# Tuning a minibinder against an AbiEii/AbiGii toxin family protein

The target is a bacterial nucleotidyl transferase of the AbiEii/AbiGii toxin family.

Target sequence: MLTAAAYDIHVEQLLEKMRRFHATLTAVGIPYRIIGGLAVFIHVFEKDPLRARLTNDVDAALDRSDLPRIKAAAEMAEFRFRHVAGIDMLVDKEKPQARSAVRLVFVNEKVRTEYLEPVPASEPVRTKEGILIAPVADLVRMKLTSFRLKDKVHIQDLDGVGLITPEIEKSLSEPLRQRLAEVRATE

Starting binder: MTDDEREVVEEALDMLAVAVERYKRDPGPGALERFIRQVAHAAHLFEIVMKSLRRREAREARQ

Structure prediction before any mutation:
């Protein structure tokens, strides 16, 4: 039995937003996967709850062709679509703070033109609660592609609980493998 | 500070703000343990930023 002490109310509030997003897209048959810091948190939490780093954000990857349907479905689910500074997001209609938004990115596209690789679309992992999250390999690829300081922290979090396996390392392109080596060497 | 460093600092500050608010709303021994862990995570982010600053400062001094 998982002790209640390992699971806090902040995670429950993030999971509730994530569940509402899941229900919204599932009702209209739109595939998605949770990515970013929340996906990292969930993977690390399953290995060691004490090492899982809190996050405030929900990020998701979807197919761009579904965006019109996502906009329509979101309005029915008490979200509002926003496009701000080049970022697509769903905000809560009642508390429309950007930091509480679900940020959207699109599979098979480069988030920035100078990025080495597009957003991957591997088969998602399903949580016990039925939420779809990106597999660790995809998260590693995305983080090594964007390669910001925050992304390096997430790589360290995943690696610190043994989730970046030799198989994942071998699957990386040579430039991304070099970046992984760089992160490992600076710690 | 670089934009990347500022982003990490802002995330750490947001993490602390949420932790403080939640503890005040529902204090107790279990809540204190969760609060301390949240503070430790934020402190680690600040440490990472400081290491990044020190590395860049050291490189510039060698040039």
């Amino acid at each position: 039995m998982l002790t209640a002490a390992a699971y806090d109310i902040h995670v429950e509030q993030l999971l509730e937003k994530m569940r509402r997003f899941h229900a919204t897209l599932t009702a209209v048959g739109i595939p998605y996967r949770i990515i970013g810091g929340l996906a990292v948190f969930i993977h690390v939490f399953e290995k060691d709850p004490l090492r899982a780093r809190l996050t405030n954000d929900v990020d998701a990857a979807l197919d761009r062709s579904d965006l019109p349907r996502i906009k329509a479905a979101a309005e029915m689910a008490e979200f509002r679509f926003r496009h701000v500074a080049g970022i697509d997001m769903l905000v809560d209609k009642e508390k429309p703070q950007a930091r509480s938004a679900v940020r959207l990115v699109f599979v098979n596209e480069k988030v920035r033109t100078e990025y080495l690789e597009p957003v991957p679309a591997s088969e998602p992992v399903r949580t016990k609660e039925g939420i779809l999250i990106a597999p660790v390999a995809d998260l590693v690829r995305m983080k090594l592609t964007s390669f910001r300081l925050k992304d390096k922290v997430h790589i360290q979090d995943l690696d610190g609980v043994g989730l970046i396996t030799p198989e994942i390392e071998k699957s990386l392109s040579e430039p991304l493998r070099q970046r992984l080596a760089e992160v490992r060497a600076t710690e | 500070m670089t934009d990347d460093e500022r982003e990490v600092v802002e995330e750490a500050l947001d993490m602390l703000a949420v932790a403080v608010e939640r503890y005040k709303r529902d204090p107790g021994p279990g809540a204190l343990e969760r609060f301390i862990r949240q503070v430790a995570h934020a402190a680690h982010l600040f440490e990472i930023v400081m290491k990044s600053l020190r590395r860049r400062e050291a490189r510039e001094a060698r040039q």

Every structure and every change in binding described here is computed rather than measured.

## 1. E11S

The starting binder has no dependable placement on the target, so its Glu11, in the first helix, has no known partner. How does E11S change predicted binding?

It leaves binding about as is. Serine removes a negative charge, but the mutant still finds no convincing position, and the starting sequence remains the working design.

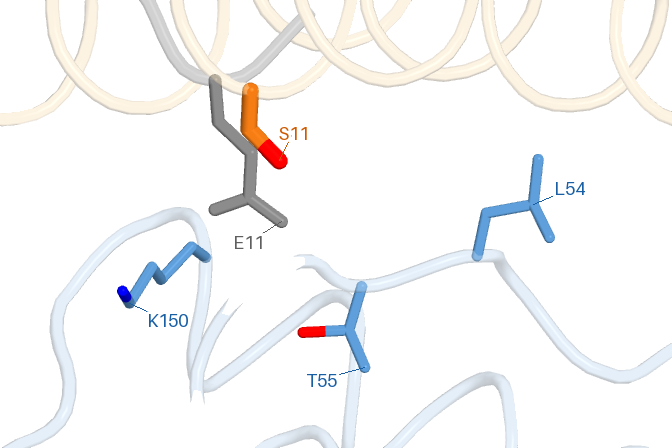
E11S near the target's Leu54, Thr55 and Lys150, with the old side chain gray, the new one orange and target residues blue. Throughout, dashed lines are the polar contacts of just the one model drawn; the text goes by what most predictions agree on, which may be fewer bonds.

## 2. E7D

The binder's Glu7, one helical turn earlier, also lacks assignable contacts. Does E7D render the binder less effective?

No; it is predicted to be about equally effective. Aspartate keeps the charge on a shorter arm, the placement stays uncertain, and the swap is dropped.

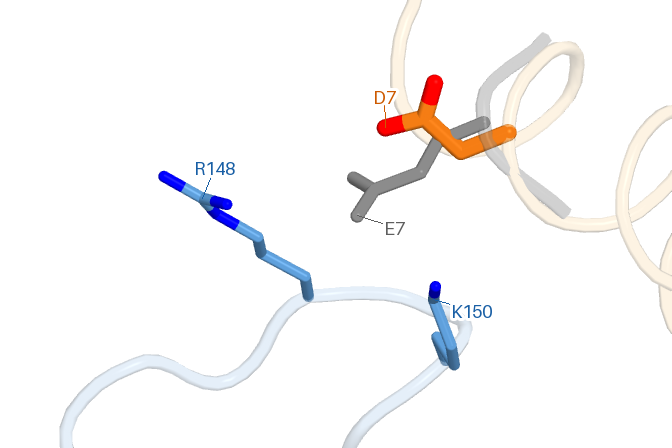
E7D beside the target's Arg148 and Lys150.

## 3. D14E

D14E lengthens another acid on the binder's first helix, again one with no established partner. Gain, loss or no change?

Essentially no change is predicted. Extra reach does not settle the binder onto the target, so Asp14 stays.

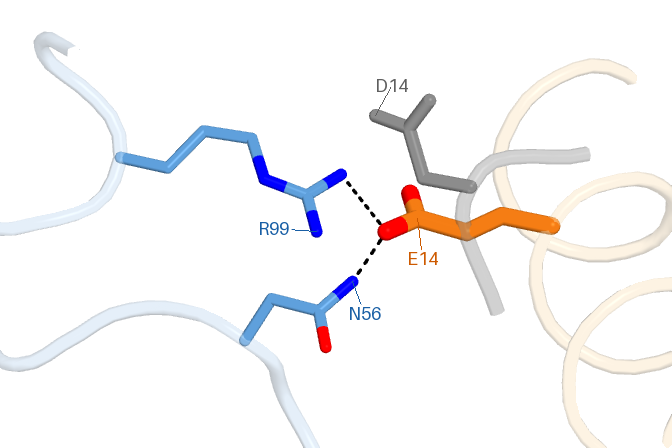
D14E with the target's Asn56 and Arg99.

## 4. R22H, R34V and H44Q

Consider R22H in the binder's first helix, with R34V and H44Q in its second. None of the old residues has reliable contacts. Do these swaps raise, lower or preserve binding?

They raise predicted binding greatly, and the mutant becomes the working design. The binder now has a credible position: His22 grazes the target's Asp8 and Ile9, Gln44 hydrogen-bonds to the target's Arg53, and Val34 touches nothing consistently. Shedding two long, positive arginines may ease the approach to a surface with basic residues of its own, but no single swap can take the credit.

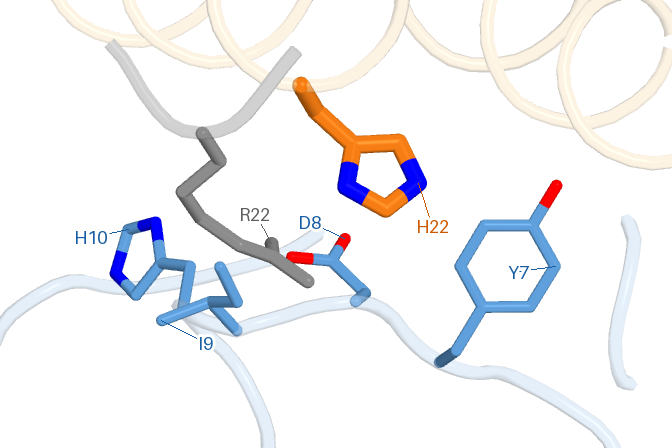
R22H near the target's Tyr7, Asp8, Ile9 and His10.

## 5. V18D and H22R

The binder's Val18 rests against the target's His10, while its His22 brushes the target's Asp8 and Ile9. Is a mutant with V18D and H22R an upgrade or a downgrade?

A large predicted downgrade, and it is discarded. The binder loses its defined position altogether. Putting a charge at a nonpolar contact could be responsible, as could restoring the long arginine.

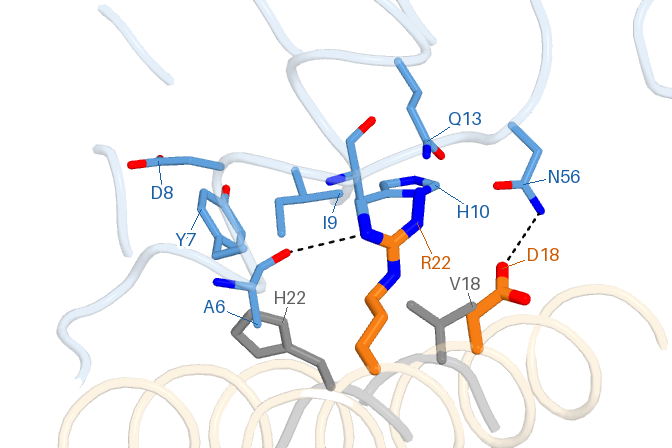
V18D and H22R with the target's Asp8, Ile9 and His10 among the residues drawn.

## 6. L45Y

Leu45, in the binder's second helix, lies against the target's Arg53 and Val153. Can you tell whether L45Y improves or worsens binding?

It improves predicted binding substantially and joins the working design. Tyr45 keeps both partners and also reaches the target's Lys150. Its broad ring probably covers the valine and the nonpolar stems of the basic side chains better than leucine does. Elsewhere, the binder's Asp4 meets the target's Leu149 and its Glu33 meets the target's Leu50, although its Glu11 comes near the like-charged target Asp57.

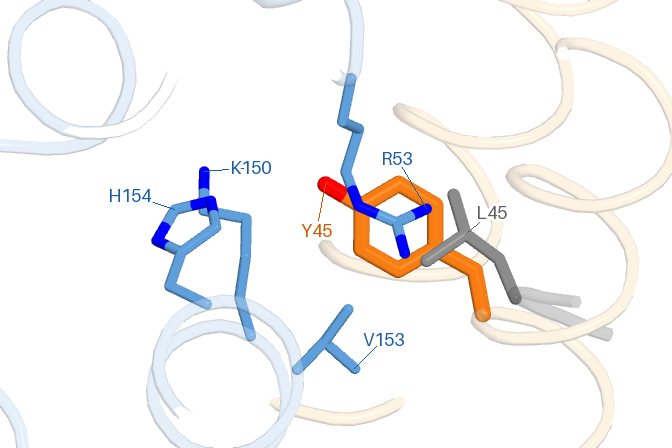
L45Y among the target's Arg53, Lys150, Val153 and His154.

## 7. E11D and V18W

The binder's Glu11 leans on the target's Lys150 and forms a salt bridge with it, close to the target's Asp57. The binder's Val18 touches the target's His10. What do E11D and V18W do to binding?

They erode it in the prediction, and neither is kept. Asp11 retains only the salt bridge. Trp18 spreads over the target's Tyr7, His10 and Leu54, while the binder's Arg25 leaves the target's Ile9. The bulky ring may prop this end of the helix away, a reminder that touching more residues need not mean fitting better.

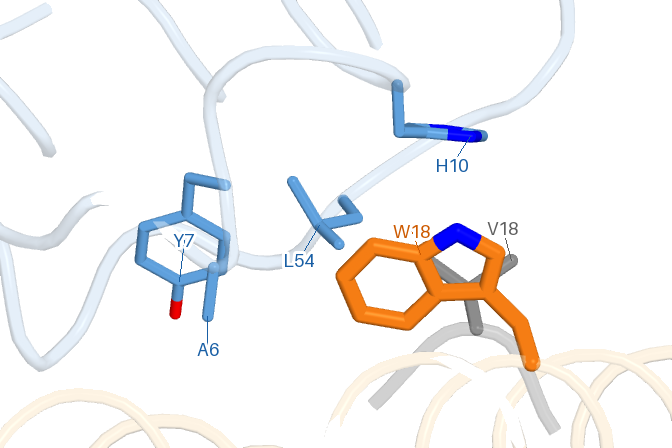
V18W with the target's Ala6, Tyr7, His10 and Leu54.

## 8. E11D, H22R and Y45L

In the working design, Glu11 pairs with the target's Lys150. His22 sits against the target's Ala6 and Tyr7, hydrogen-bonding to the Ala6 backbone, and Tyr45 covers the target's Arg53, Lys150 and Val153. Do E11D, H22R and Y45L make the binder less effective?

Yes, far less effective by prediction, so the working design stands. The binder shifts: Asp11 keeps the salt bridge, Arg22 touches the target's His10 without a hydrogen bond, and Leu45 misses the target's Lys150. Contacts with the target's Ile9, Leu50 and Arg51 also lapse, despite new ones with Thr186. Undoing the helpful tyrosine likely explains part of the loss.

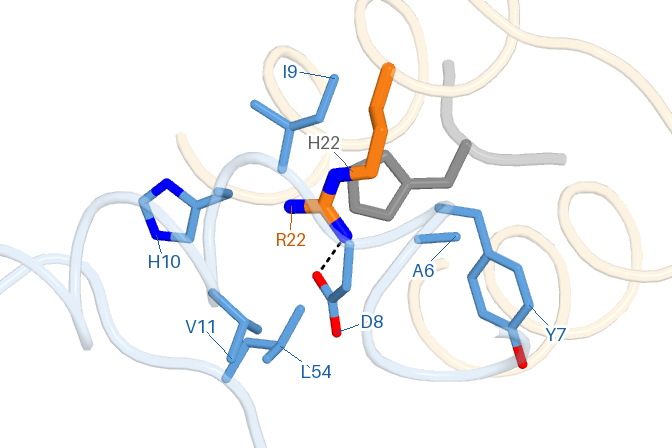
H22R near the target's Ala6, Tyr7 and His10.

## 9. M15R, E33W and R37Y

The binder's Met15 nestles against the target's Leu54 and Thr55, and its Glu33 and Arg37 both touch the target's Leu50. Gain, loss or no change from M15R, E33W and R37Y?

A large predicted loss, and all three are dropped. The binder docks differently, with Arg15 forming a salt bridge to the target's Asp57, Trp33 lying on the target's Thr3, Ala5, Ala6 and Ile9, and Tyr37 reaching the target's Leu2, Tyr7, His10, Leu54 and Thr55. These bulky residues may simply not fit the earlier arrangement.

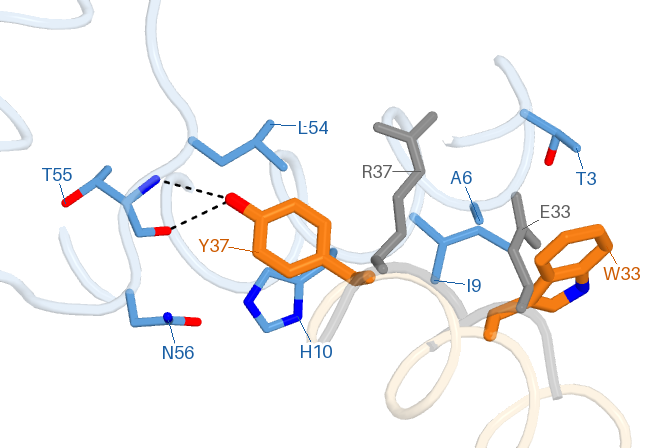
R37Y and E33W with the target's Ala6, Ile9, His10 and Leu54, the old binder laid onto the new pose.

## 10. M15Q, A40R and Q44H

Consider M15Q, A40R and Q44H. The binder's Met15 contacts the target's Leu54 and Thr55, its Ala40 has no steady partner, and its Gln44 hydrogen-bonds to the target's Arg53. Is binding raised, lowered or preserved?

Predicted binding is lowered, and the mutant is set aside. Gln15 trades methionine's packing for a hydrogen bond to the target's Leu54 backbone. Arg40 finds no partner, while His44 keeps the target's Arg53 and adds Gln156. Contacts with the target's Ile9 and Leu50 slip, but nothing points clearly to one culprit.

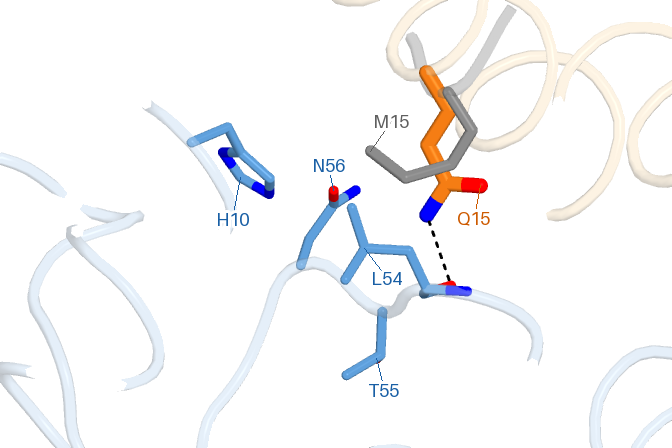
M15Q beside the target's His10, Leu54, Thr55 and Asn56.

## 11. M15N and R37A

The binder's Met15 still lies on the target's Leu54 and Thr55, and its Arg37 on the target's Leu50. Is the M15N and R37A mutant an upgrade or a downgrade?

A predicted upgrade, and it becomes the working design. Asn15 both hydrogen-bonds to the target's Leu54 backbone and sits against that residue, whereas glutamine made only the bond. Ala37 still touches the target's Leu50, suggesting that arginine's length and charge are unnecessary there. The binder's His22 gains a hydrogen bond to the target's His10, though its Val18 leaves His10 and its Arg25 leaves the target's Ile9. Either swap, or both, could drive the gain.

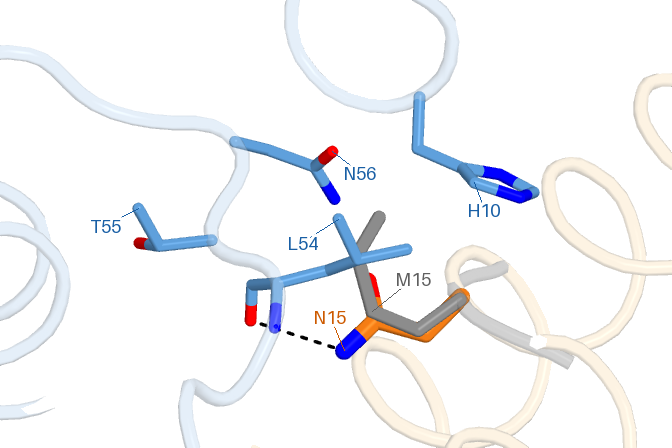
M15N with the target's His10, Leu54, Thr55 and Asn56.

## 12. E7D and H41T

The binder's Glu7 now forms a salt bridge with the target's Arg148. Its His41 lies along the target loop from Arg51 to Arg53, hydrogen-bonding to the backbone of Leu50 and Ala52 and, through its own backbone, to Arg53. Do E7D and H41T improve or worsen binding?

They worsen it in the model and are not adopted. Asp7 has no stable contact, probably because it is too short. Thr41 holds only the target's Arg53, seemingly unable to span the loop as histidine does. A new bond from the binder's Gln38 to the target's Ala52 backbone does not make up the difference.

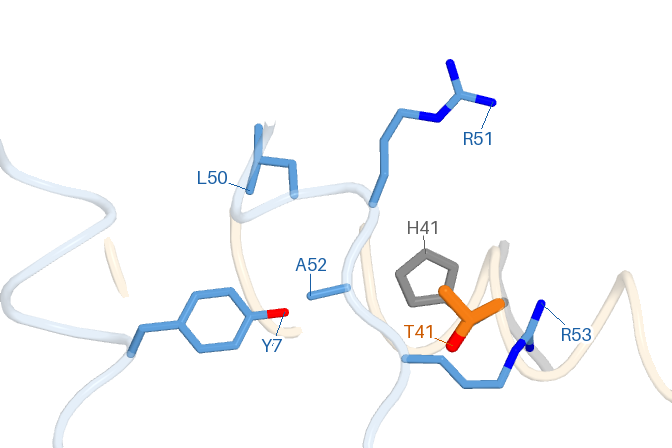
H41T against the target's Tyr7, Leu50, Arg51, Ala52 and Arg53.

## 13. H22R and H41Y

The binder's His22 touches the target's Ile9 and His10, hydrogen-bonding to both the backbone and side chain of His10. Its His41 grips the target loop from Leu50 to Arg53. How do H22R and H41Y change binding?

They are predicted to erode it severely, so both histidines stay. Arg22 merely rests on the target's His10. Tyr41 keeps much of the loop but loses the target's Ala52, and the binder's Ala37 parts from the target's Leu50. Histidine's compact ring, able to donate and accept hydrogen bonds, plausibly suits both sites better.

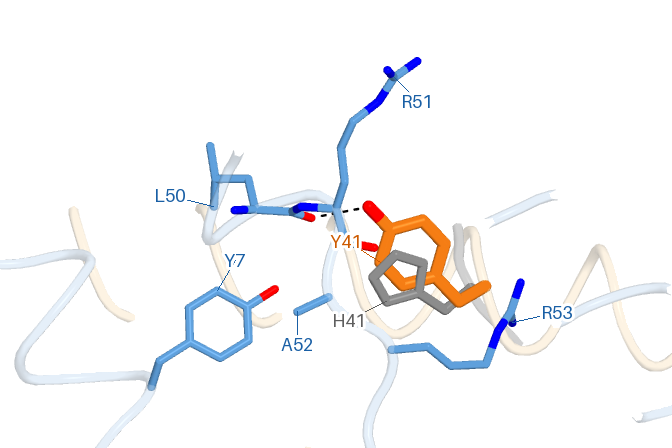
H41Y with the target's Tyr7, Leu50, Arg51, Ala52 and Arg53.

## 14. D4W, Q38L and Y45Q

The binder's Asp4 forms a salt bridge with the target's Arg148 and a hydrogen bond to the Leu149 backbone. Its Gln38 hydrogen-bonds to the target's Tyr7 and touches Leu54, and its Tyr45 covers the target's Arg53, Lys150 and Val153. Do D4W, Q38L and Y45Q render the binder less effective?

Yes, the prediction is far poorer, and the mutant is rejected. It has no trustworthy placement, probably because an acid, a hydrogen-bonding amide and the tyrosine ring all vanish at once.

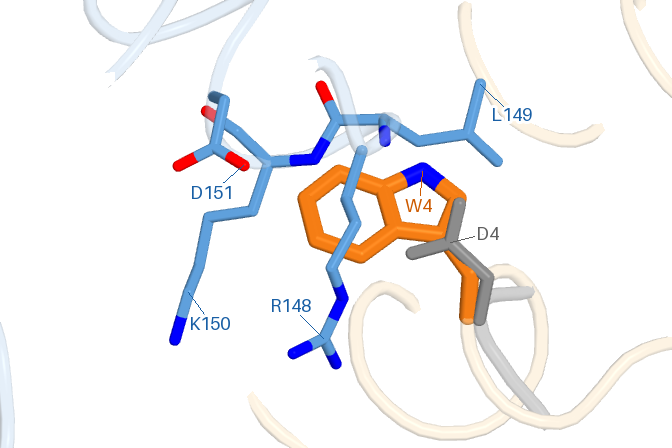
D4W near the target's Arg148, Leu149, Lys150 and Asp151, the mutant laid onto the earlier design's pose.

## 15. D4N, E11Q and A37V

The binder's Asp4 and Glu11 pair with the target's Arg148 and Lys150 respectively, and its Ala37 touches the target's Leu50. Gain, loss or no change from D4N, E11Q and A37V?

A large computed loss, so none is carried forward. Asn4 keeps its packing and its bond to the target's Leu149 backbone but cannot form a salt bridge. Gln11 turns to the target's Asn56, and Val37 stays on the target's Leu50. Although the binder's Glu7 picks up the target's Lys150, neutralizing two acids beside this basic patch is a likely cost. Valine's bulk may also matter, as the binder's His22 loses contact with the target's His10 and its Glu33 leaves Leu50.

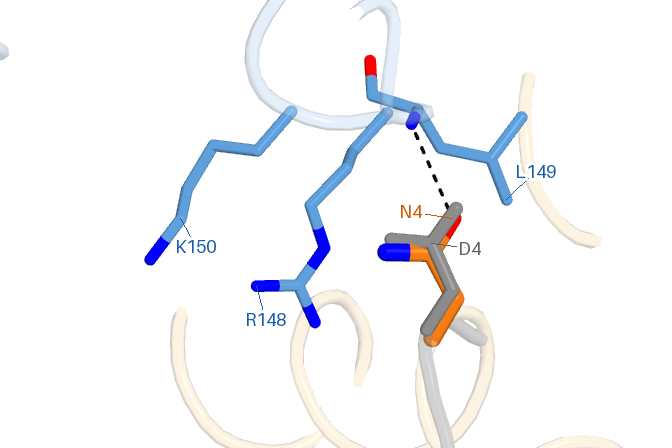
D4N beside the target's Arg148, Leu149 and Lys150.

## 16. E11D

Consider E11D alone, where the binder's Glu11 lies against the target's Lys150 and pairs with its charge. Does the swap raise, lower or preserve binding?

It roughly preserves predicted binding, and the working design keeps Glu11. Asp11 forms salt bridges with the target's Lys150 and Arg99, while the binder's Glu7 gains one with Lys150 and its Asp14 one with Arg99. These extra pairs bring no clear benefit, perhaps because exposed charges are already well served by water. Either acid seems acceptable, which hints that the accompanying swaps caused the losses in mutants 7 and 8.

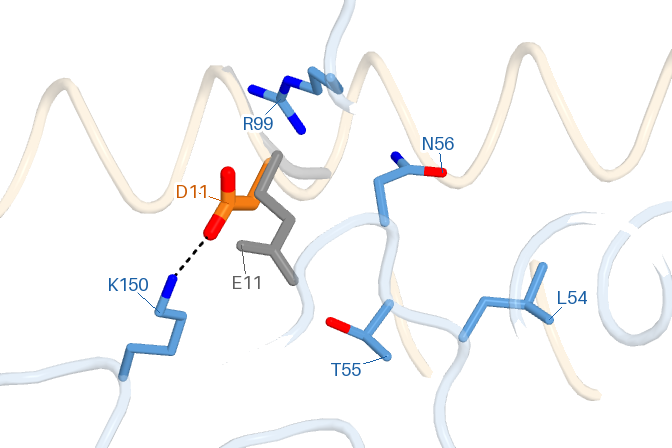
E11D among the target's Leu54, Thr55, Asn56, Arg99 and Lys150.

## 17. V18D, H22R and V49Q

The binder's Val18 touches the target's Leu54, its His22 holds the target's Ile9 and His10, and its Val49 just grazes the target's Leu149. Is the V18D, H22R and V49Q mutant an upgrade or a downgrade?

A steep predicted downgrade, and it is not kept. Asp18 trades its nonpolar contact for a salt bridge with the target's Arg99, Arg22 moves to the target's Asp8, and Gln49 remains marginal. Losing the hold on the target's His10 and Leu54 is a plausible cause. Every mutant restoring Arg22 fares far worse, though that swap is never tested alone.

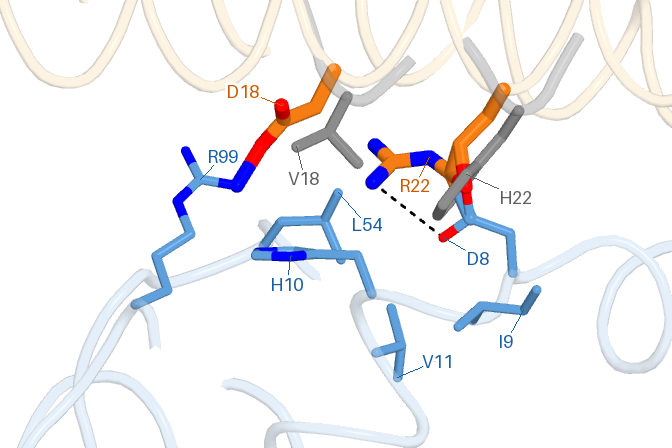
V18D and H22R with the target's Asp8, Ile9, His10, Leu54 and Arg99.

## What this target wants from a binder

The best design is mutant 11, which carries M15N, R22H, R34V, R37A, H44Q and L45Y. It has a confidently modelled interface and is predicted to bind far better than the start.

Final binder: MTDDEREVVEEALDNLAVAVEHYKRDPGPGALEVFIAQVAHAAQYFEIVMKSLRRREAREARQ

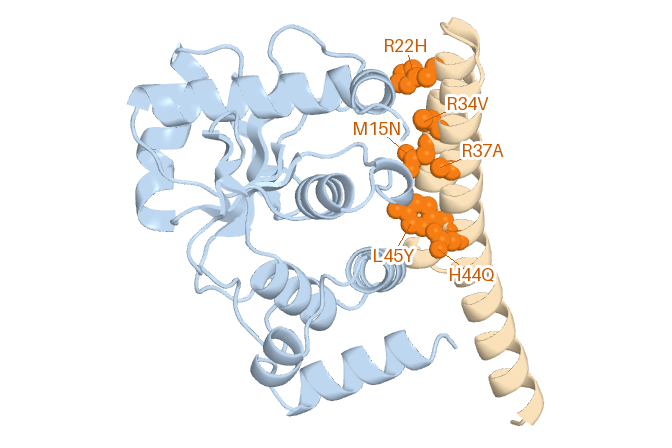
The whole final complex, with the target pale blue, the binder pale orange and side chains that differ from the start as orange spheres.

The predictions favor tyrosine at binder position 45, against the target's Arg53, Lys150 and Val153, the only gain traced to a single swap. They also favor acids at binder positions 4, 7 and 11, facing the target's Arg148 and Lys150. Glutamate appears to supply useful reach at 7, while either acid serves at 11. The binder's Val8 and Ile48 add nonpolar contact around the target's Leu149.

Along the target loop from Leu50 to Leu54, the favored binder offers hydrogen-bonding side chains: Asn15, Gln38, His41 and Gln44. Near the target's Tyr7, Ile9 and His10, it places His22 and a compact Val34, with small nonpolar Val18 and Ala37 against the target's Leu54 and Leu50.

Mostly on the evidence of combined swaps, the predictions argue against arginine at binder position 22, charge or bulk at 18, large aromatics at 33 and 37, replacing His41, and neutralizing the acids that face the target's basic patch.